# Mutating a nanobody against an archaeal Lrp/AsnC regulator

The target was an Lrp/AsnC family transcriptional regulator from a Thermoprotei archaeon.

Target sequence: MVEAYIHIRVETGKGPEVIKQLRALPEVKEVHPVTGPYDIIAKIEVTNTKALTELLVTKMHKIEGIRDTTTSIILD

Starting nanobody, numbered sequentially rather than by an antibody scheme: EVQLVESGGGLVRAGGSLRLSCAASLRVFSSRSLAAGWFRQDPGKEREFVAAIDGADGATSYPDSVKGRFTISKDNARNAVYLQMNNLKPEDTAVYYCAVGAIASSDAEDYAYWGQGTQVTVSS

Backbone model:
């Protein structure tokens, strides 16, 4: 089991649509709009690091309105 | 579907230099969430770690066998990763593979997508 936070920047006005799509993904456990340099933080759970890569490439890539993501893997 | 294609391999004399490129079919290397690695393989052996670069902070790592001679870099705008190989030695002869994963790792099992490989041959 691998847990991670994904920090997300979105295009202006796209936040609500992106949040809705993120919450629909089974790997995504929490989604919150946030202040600071990022617009949204999501917590995800996947089986291993390969599955994390697949989520990022195949599912996150398909969400219109995401400008950039940064992923922090939880080590504990 | 993600496809990785290496290029820039070939025949070079010892002491020479080559620059390998790895291009991706999707926005893989332009993402700060994804790491890249280079591995190499001699026939009959397991893949050997050569270089890795982290997606978020750009931190790099190398085994002692190539440290100081090889440099991995990432060009987000071109969606590409490079391996600059200087002062090449005959023992650097191998097929070189690029790879993508969620973490910059020396363990090949941590990478989800791999290229087809490019041959590098270093002659005396």
């Amino acid at each position: 089991m691998v847990e991670a936070y994904i920090h997300i920047r979105v295009e202006t006005g796209k936040g609500p649509e992106v949040i809705k799509q993120l919450r629909a993904l089974p790997e995504v456990k929490e989604v919150h709009p946030v202040t600071g340099p990022y617009d949204i933080i999501a917590k995800i759970e996947v089986t291993n690091t390969k599955a994390l890569t697949e989520l990022l490439v195949t599912k996150m890539h398909k969400i219109e309105g995401i400008r950039d993501t940064t992923t922090s893997i939880i080590l504990d | 579907e993600v496809q990785l294609v290496e290029s820039g391999g070939g025949l070079v004399r010892a002491g020479g230099s080559l620059r390998l490129s790895c291009a991706a079919s999707l926005r893989v290397f332009s993402s700060r969430s994804l790491a890249a690695g280079w591995f190499r393989q001699d026939p009959g052996k397991e893949r050997e770690f050569v270089a890795a670069i982290d997606g978020a902070d750009g931190a790099t790592s190398y085994p002692d066998s190539v440290k100081g001679r090889f440099t991995i870099s990432k060009d987000n705008a071109r969606n590409a990763v490079y391996l600059q190989m200087n002062n090449l030695k005959p023992e650097d002869t191998a097929v070189y593979y690029c790879a993508v994963g969620a973490i910059a790792s020396s363990d090949a099992e941590d990478y989800a997508y791999w290229g087809q490989g490019t041959q590098v041959t270093v002659s005396s």

All structures and mutation effects described here were computed predictions, and none was measured.

## 1. S31D

Ser31, in the binder's CDR1, only grazed the target's Thr69. Replacing it with aspartate was expected to help greatly, and this variant became the reference.

Asp31 lay against the target's Leu56, Thr69 and Thr70 and hydrogen-bonded to Thr69 and Thr71. The binder's Ser30 and Arg32 gained backbone hydrogen bonds with Thr69, while its Ser33 traded Leu56 and Thr69 for closer contact with Thr71. A carboxylate readily accepts hydrogen bonds from threonine hydroxyls, which probably anchored the loop along this target strand.

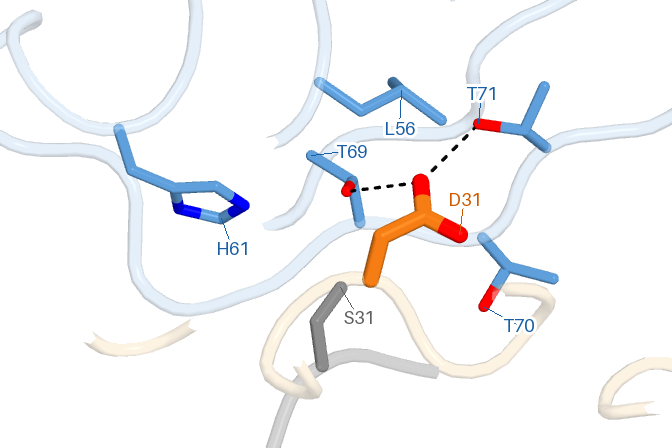
S31D beside target Leu56, Thr69 and Thr71, with the old side chain gray, the new one orange and target residues blue. Here and below, any dashes link polar atoms that lie close in one sampled model; only those that persist from model to model count as bonds in the text.

## 2. L26K

The binder's Leu26, also in CDR1, brushed the target's Val57. Lysine here was expected to make no real difference, so the reference stayed.

Lys26 rested against the target's His61, apparently exchanging one peripheral contact for another of similar value.

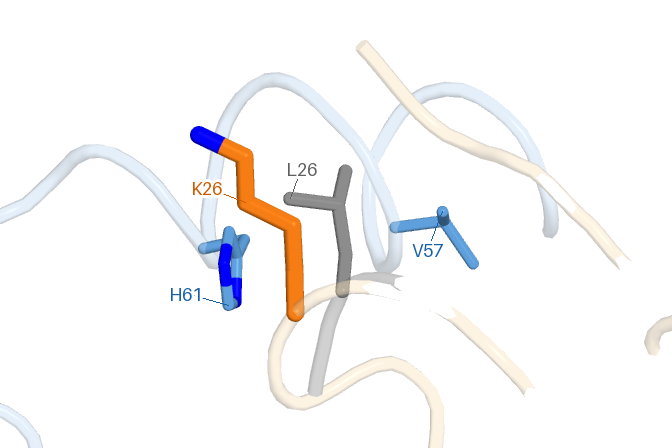
L26K with target Val57 and His61.

## 3. G101L+A102G+D110P

In CDR3, Gly101 and Asp110 lightly touched the target's Thr53 and Lys50, respectively. The binder's Ala102 sat against target Thr49 and Leu52, with its backbone hydrogen-bonded to Thr53. The three mutations were expected to hurt badly and were dropped.

The variant could not be placed reliably on the target. Glycine loosens a backbone and proline restricts it, so a distorted CDR3 was plausible, but no single mutation could be blamed.

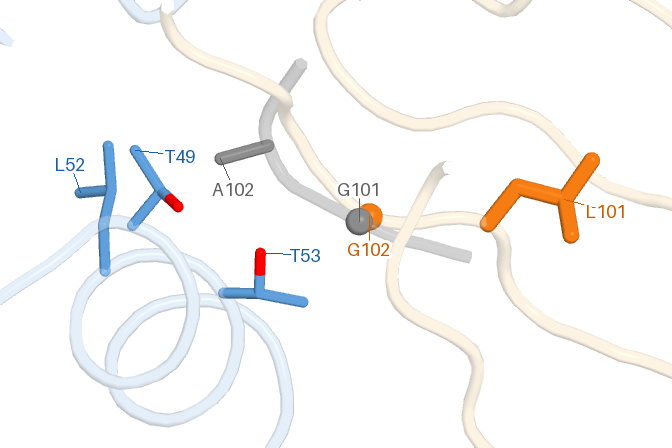
A102G and G101L near target Thr49, Leu52 and Thr53.

## 4. S30N+A56N

Ser30 in CDR1 bonded backbone to backbone with the target's Thr69, and Ala56 in CDR2 had no stable contact. The pair of asparagines was expected to help and entered the reference.

Asn30 kept the backbone bond, added a hydrogen bond to the backbone of target Arg67 and leaned on Asp68. The binder's Asn56 just reached target Thr70 and Thr71. Either amide might have suited this polar strand, and their contributions were not separated.

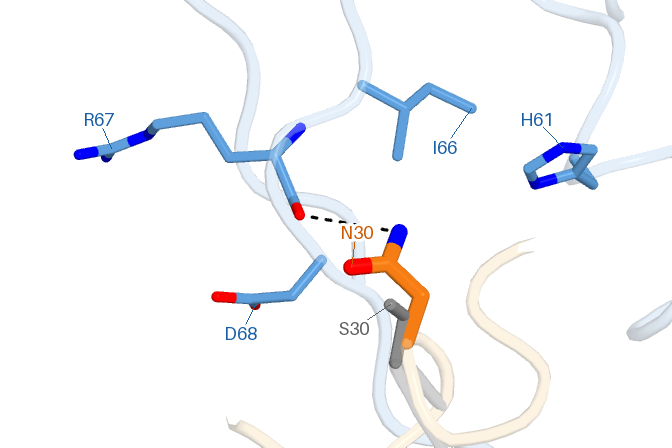
S30N with target Ile66, Arg67 and Asp68.

## 5. L26K+N30A+G101R

By now the binder's Leu26 touched target His61, its Asn30 engaged Arg67, Asp68 and Thr69, and its Gly101 skimmed Thr53. This combination was expected to help, and all three mutations were carried forward.

Lys26 stayed against His61, Ala30 kept only the backbone bond to Thr69, and Arg101 grazed the target's Thr49 and Thr53. Elsewhere, binder Arg27 bonded to the backbone of target Ile66, and binder Leu34 and Ala102 settled against Val57 and Thr53, although a few other contacts faded. The asparagine at position 30 thus seemed dispensable. Since L26K alone had been neutral, the gain perhaps came from N30A or G101R.

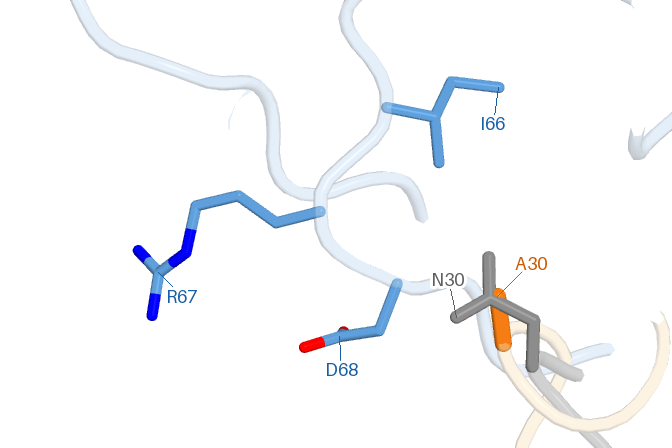
N30A with target Ile66, Arg67 and Asp68.

## 6. V28I+I103V+A108V

Val28 in CDR1 touched the target's Val57. In CDR3, Ile103 touched target Thr49 and Ile73, while Ala108 made no lasting contact. Together these mutations were expected to help, giving a new reference.

Ile28 remained on Val57, Val103 kept Thr49 but not Ile73, and Val108 stayed clear of the target. The contacts did not explain the gain, though a subtly better fit or loop shape was possible.

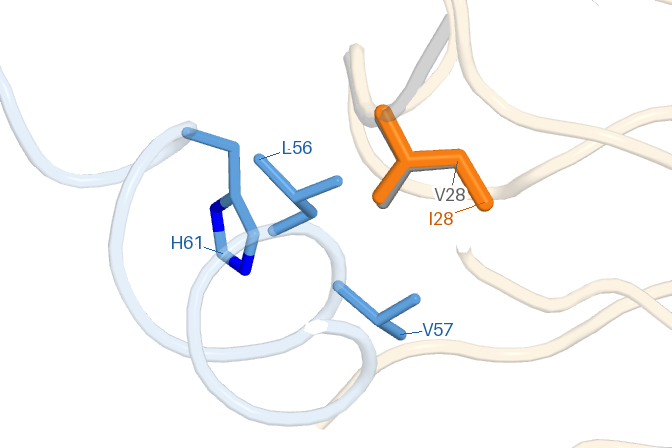
V28I with target Leu56, Val57 and His61.

## 7. L34S+V103L

Leu34 in CDR1 covered the target's helical Leu56 and Val57, and Val103 in CDR3 met Thr49. Mutating both was expected to hurt severely, and the reference was retained.

No dependable binding arrangement emerged. A small, polar serine would cover that hydrophobic patch poorly, although the leucine at binder position 103 might also have interfered.

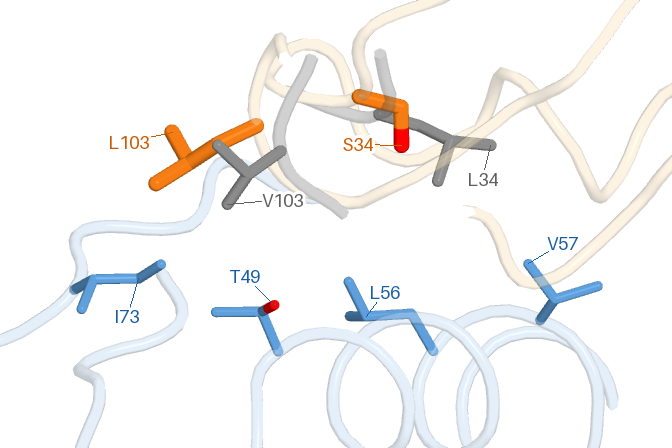
V103L and L34S near target Thr49, Leu56, Val57 and Ile73.

## 8. I28L+V103S

The binder's Ile28 and Val103 rested on the target's Val57 and Thr49, respectively. This variant was set aside because it was expected to hurt considerably.

Leu28 still reached Val57, but Ser103 only brushed target Thr49 and Ile73. Lost nonpolar contact at 103 was one likely cause. Both mutations also removed β-branched side chains, which may have helped shape the loops.

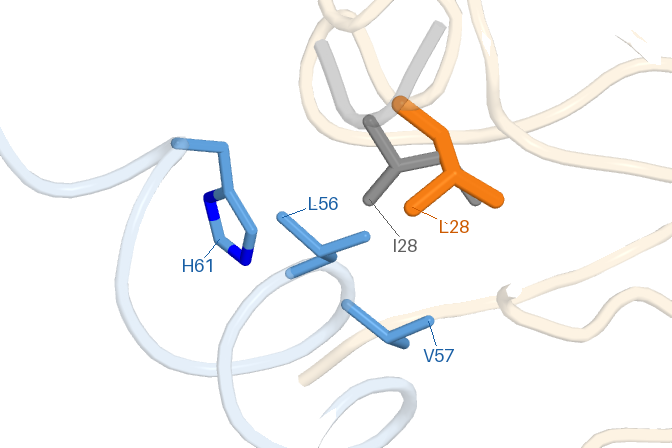
I28L with target Leu56, Val57 and His61.

## 9. R32L+S33T

In CDR1, Arg32 lay along the target's Asp68 and shared a backbone hydrogen bond with Thr69. Its neighbor Ser33 touched target Thr71 and bonded to its backbone. The double mutation was expected to hurt a great deal and was not kept.

Thr33 preserved the Thr71 interactions and added target Leu56, but Leu32 merely grazed Thr70. Neither binder position 30 nor 32 still paired with Thr69, and Ile28 left target Val57. Binder Arg27 formed a salt bridge with Asp68 while approaching the like-charged target Arg9. CDR1 seemed to have slipped from its position along the strand.

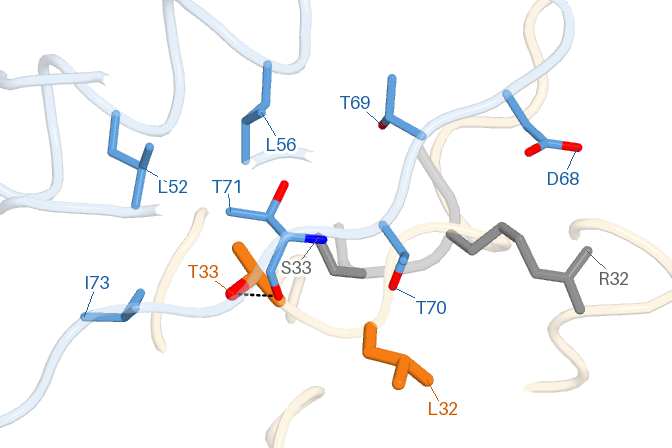
S33T and R32L with target Leu56, Asp68, Thr69 and Thr71.

## 10. I28F+D31H

The binder's Ile28 contacted target Val57, while its Asp31 touched Leu56 and hydrogen-bonded to Thr69 and Thr71. Putting rings at both positions was expected to hurt markedly, leaving the reference unchanged.

Phe28 stayed on Val57. His31 kept a bond to Thr69, touched target Met60 and bonded to the backbone of Leu56, but lost Thr71. These new contacts probably could not replace a carboxylate bridging the threonines, though phenylalanine's bulk may have contributed.

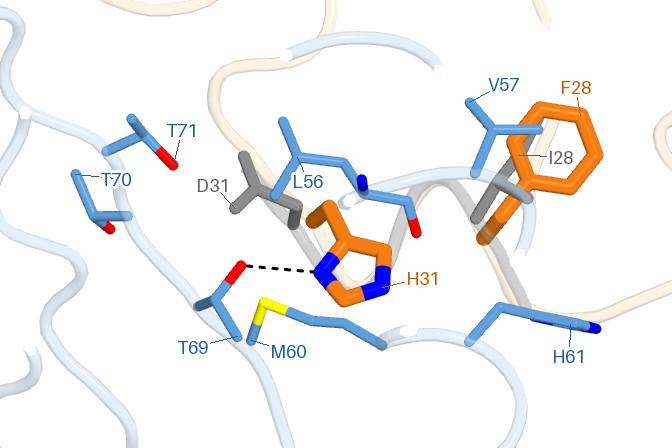
D31H and I28F with target Leu56, Val57, Met60, Thr69 and Thr71.

## 11. A30N+D31R+V103F

Binder Ala30 paired with the backbone of target Thr69, Asp31 bridged Thr69 and Thr71, and Val103 in CDR3 touched Thr49. The variant was expected to hurt heavily and was discarded.

Its position on the target was too uncertain to interpret. Asparagine at 30 had been tolerated earlier, so suspicion fell on the long, positive arginine replacing Asp31 and on the bulky Phe103.

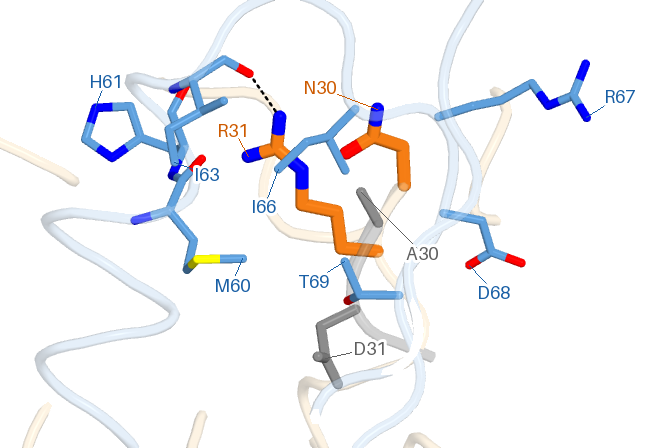
D31R and A30N near target Arg67, Asp68 and Thr69.

## 12. A30H+V103Y+Y113E

Tyr113 in CDR3 spanned the target's helical Thr53, Val57 and Thr58, while binder Ala30 and Val103 met Thr69 and Thr49, respectively. Changing all three was expected to hurt substantially, so none was adopted.

His30 kept its backbone bond and reached target Met60 and His61, and Tyr103 touched Ile73 instead of Thr49. Glu113 retained only Val57 and sat near the target's Glu54. Lost aromatic coverage and repulsion between the glutamates were plausible causes, though neither was isolated.

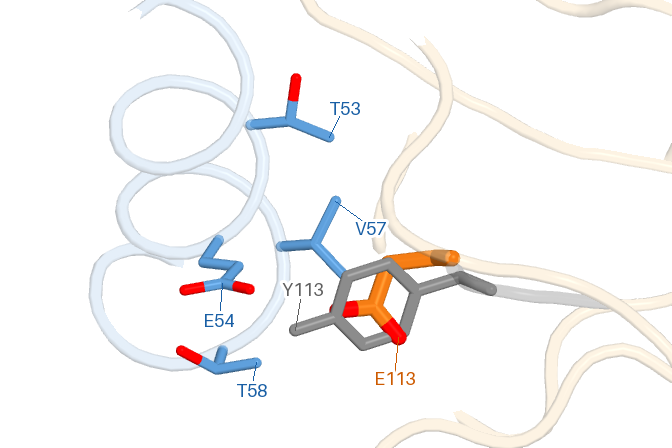
Y113E with target Thr53, Glu54, Val57 and Thr58.

## 13. K26L+R101G

The binder's Lys26 touched target His61, and its Arg101 skimmed Thr49 and Thr53. Restoring both starting residues was expected to hurt sharply, and the reference stood.

Leu26 had no persistent contact, and Gly101 grazed only Thr53. Despite gains along the strand, binder Leu34, Ala102 and Val103 lost their contacts with target Val57, Thr53 and Thr49, respectively. Given the earlier neutral result at 26, R101G was the likelier cause, perhaps because glycine left CDR3 less firmly positioned.

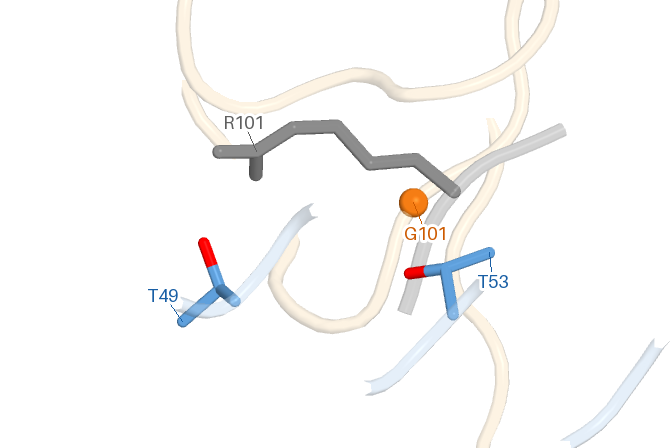
R101G with target Thr49 and Thr53.

## 14. Y113L

The binder's Tyr113 lay across target Thr53, Val57 and Thr58. On its own, leucine here was expected to hurt greatly, and it was rejected.

Leu113 reached only Val57. The binder's Val2, Ala102 and Val103 also lost contact with target Val57, Thr53 and Thr49, respectively. Hydrophobicity alone was apparently insufficient: the broad tyrosine side chain seemed both to cover the helix and to support neighboring contacts.

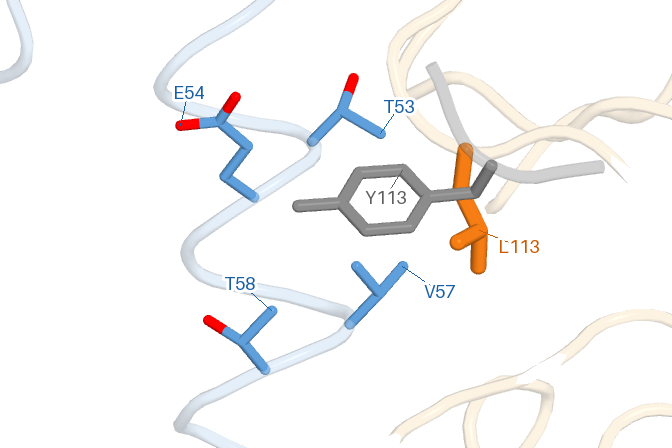
Y113L with target Thr53, Val57 and Thr58.

## 15. N56A+R101G

Asn56 in CDR2 lightly touched the target's Thr70 and Thr71, as Arg101 in CDR3 did Thr49 and Thr53. These reversions were expected to hurt badly and were not carried forward.

Ala56 brushed only Thr71, and Gly101 only Thr53. Binder Ala30 lost its bond to Thr69, Asp31 its bond to Thr71, and Ala102 its close fit against Thr53, while Ser33 returned to target Leu56 and Thr69. A second large loss involving R101G strengthened the case for arginine, although that mutation was never tested alone.

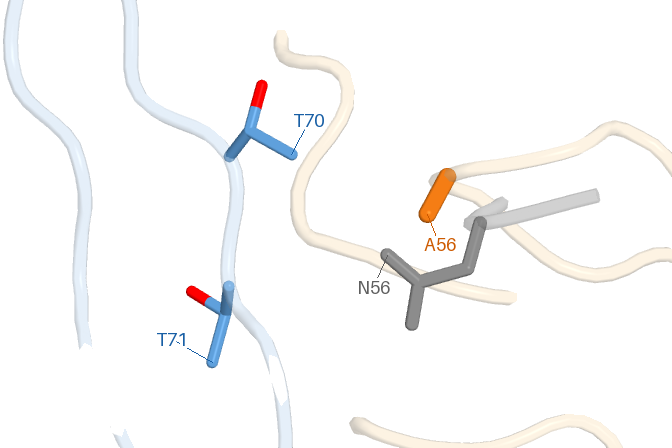
N56A with target Thr70 and Thr71.

## 16. R32K+N56T+Y113L

Binder Arg32 engaged target Asp68 and Thr69, Asn56 grazed Thr70 and Thr71, and Tyr113 covered Thr53, Val57 and Thr58. The combination was expected to hurt strongly, so the reference again remained.

Lys32 kept the backbone bond and formed a salt bridge with Asp68, but lay near the target's positive Arg9. Thr56 made no consistent contact, and Leu113 reproduced the losses seen before. Y113L alone could have accounted for the outcome, leaving the other mutations unresolved.

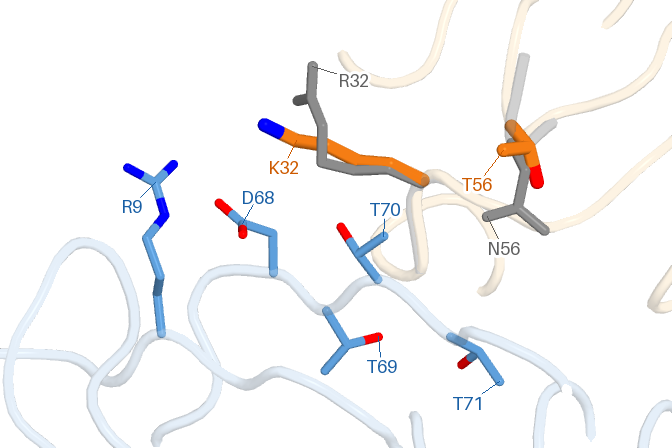
R32K and N56T with target Arg9, Asp68, Thr69, Thr70 and Thr71.

## The best design and what the predictions favored

Variant 6 was the best overall, carrying L26K+V28I+S30A+S31D+A56N+G101R+I103V+A108V relative to the start. Its interface was confidently modelled, and its predicted binding was far better than that of the starting nanobody.

Final sequence: EVQLVESGGGLVRAGGSLRLSCAASKRIFADRSLAAGWFRQDPGKEREFVAAIDGNDGATSYPDSVKGRFTISKDNARNAVYLQMNNLKPEDTAVYYCAVRAVASSDVEDYAYWGQGTQVTVSS

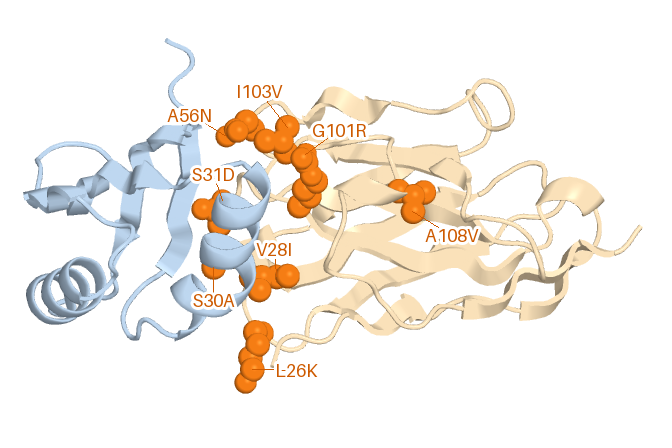
The final complex, with the target pale blue, the binder pale orange and side chains that differ from the start as orange spheres.

Along the target strand from Arg67 to Thr71, the predictions favored a polar CDR1 with well-placed backbone hydrogen bonds. Aspartate at binder position 31, bridging target Thr69 and Thr71, gave the clearest single gain. Binder Ala30 and Arg32 paired with Thr69 through their backbones, and Ser33 held Thr71.

On the target helix from Thr49 to His61, the predictions favored closely fitted, mostly nonpolar side chains. Binder Val2, Ile28 and Leu34 gathered around Val57, while the small Ala102 and Val103 met Leu52, Thr53 and Thr49. Tyrosine at binder position 113 had the firmest support here, and arginine at 101 seemed valuable despite little direct contact.

The predictions argued most clearly against shrinking the binder's Tyr113. With less certainty, because the mutations came in groups, they also disfavored histidine or arginine at binder position 31, leucine at 32, serine at 34, glycine at 101, polar or bulky replacements for Val103, and negative charge beside the target's Glu54.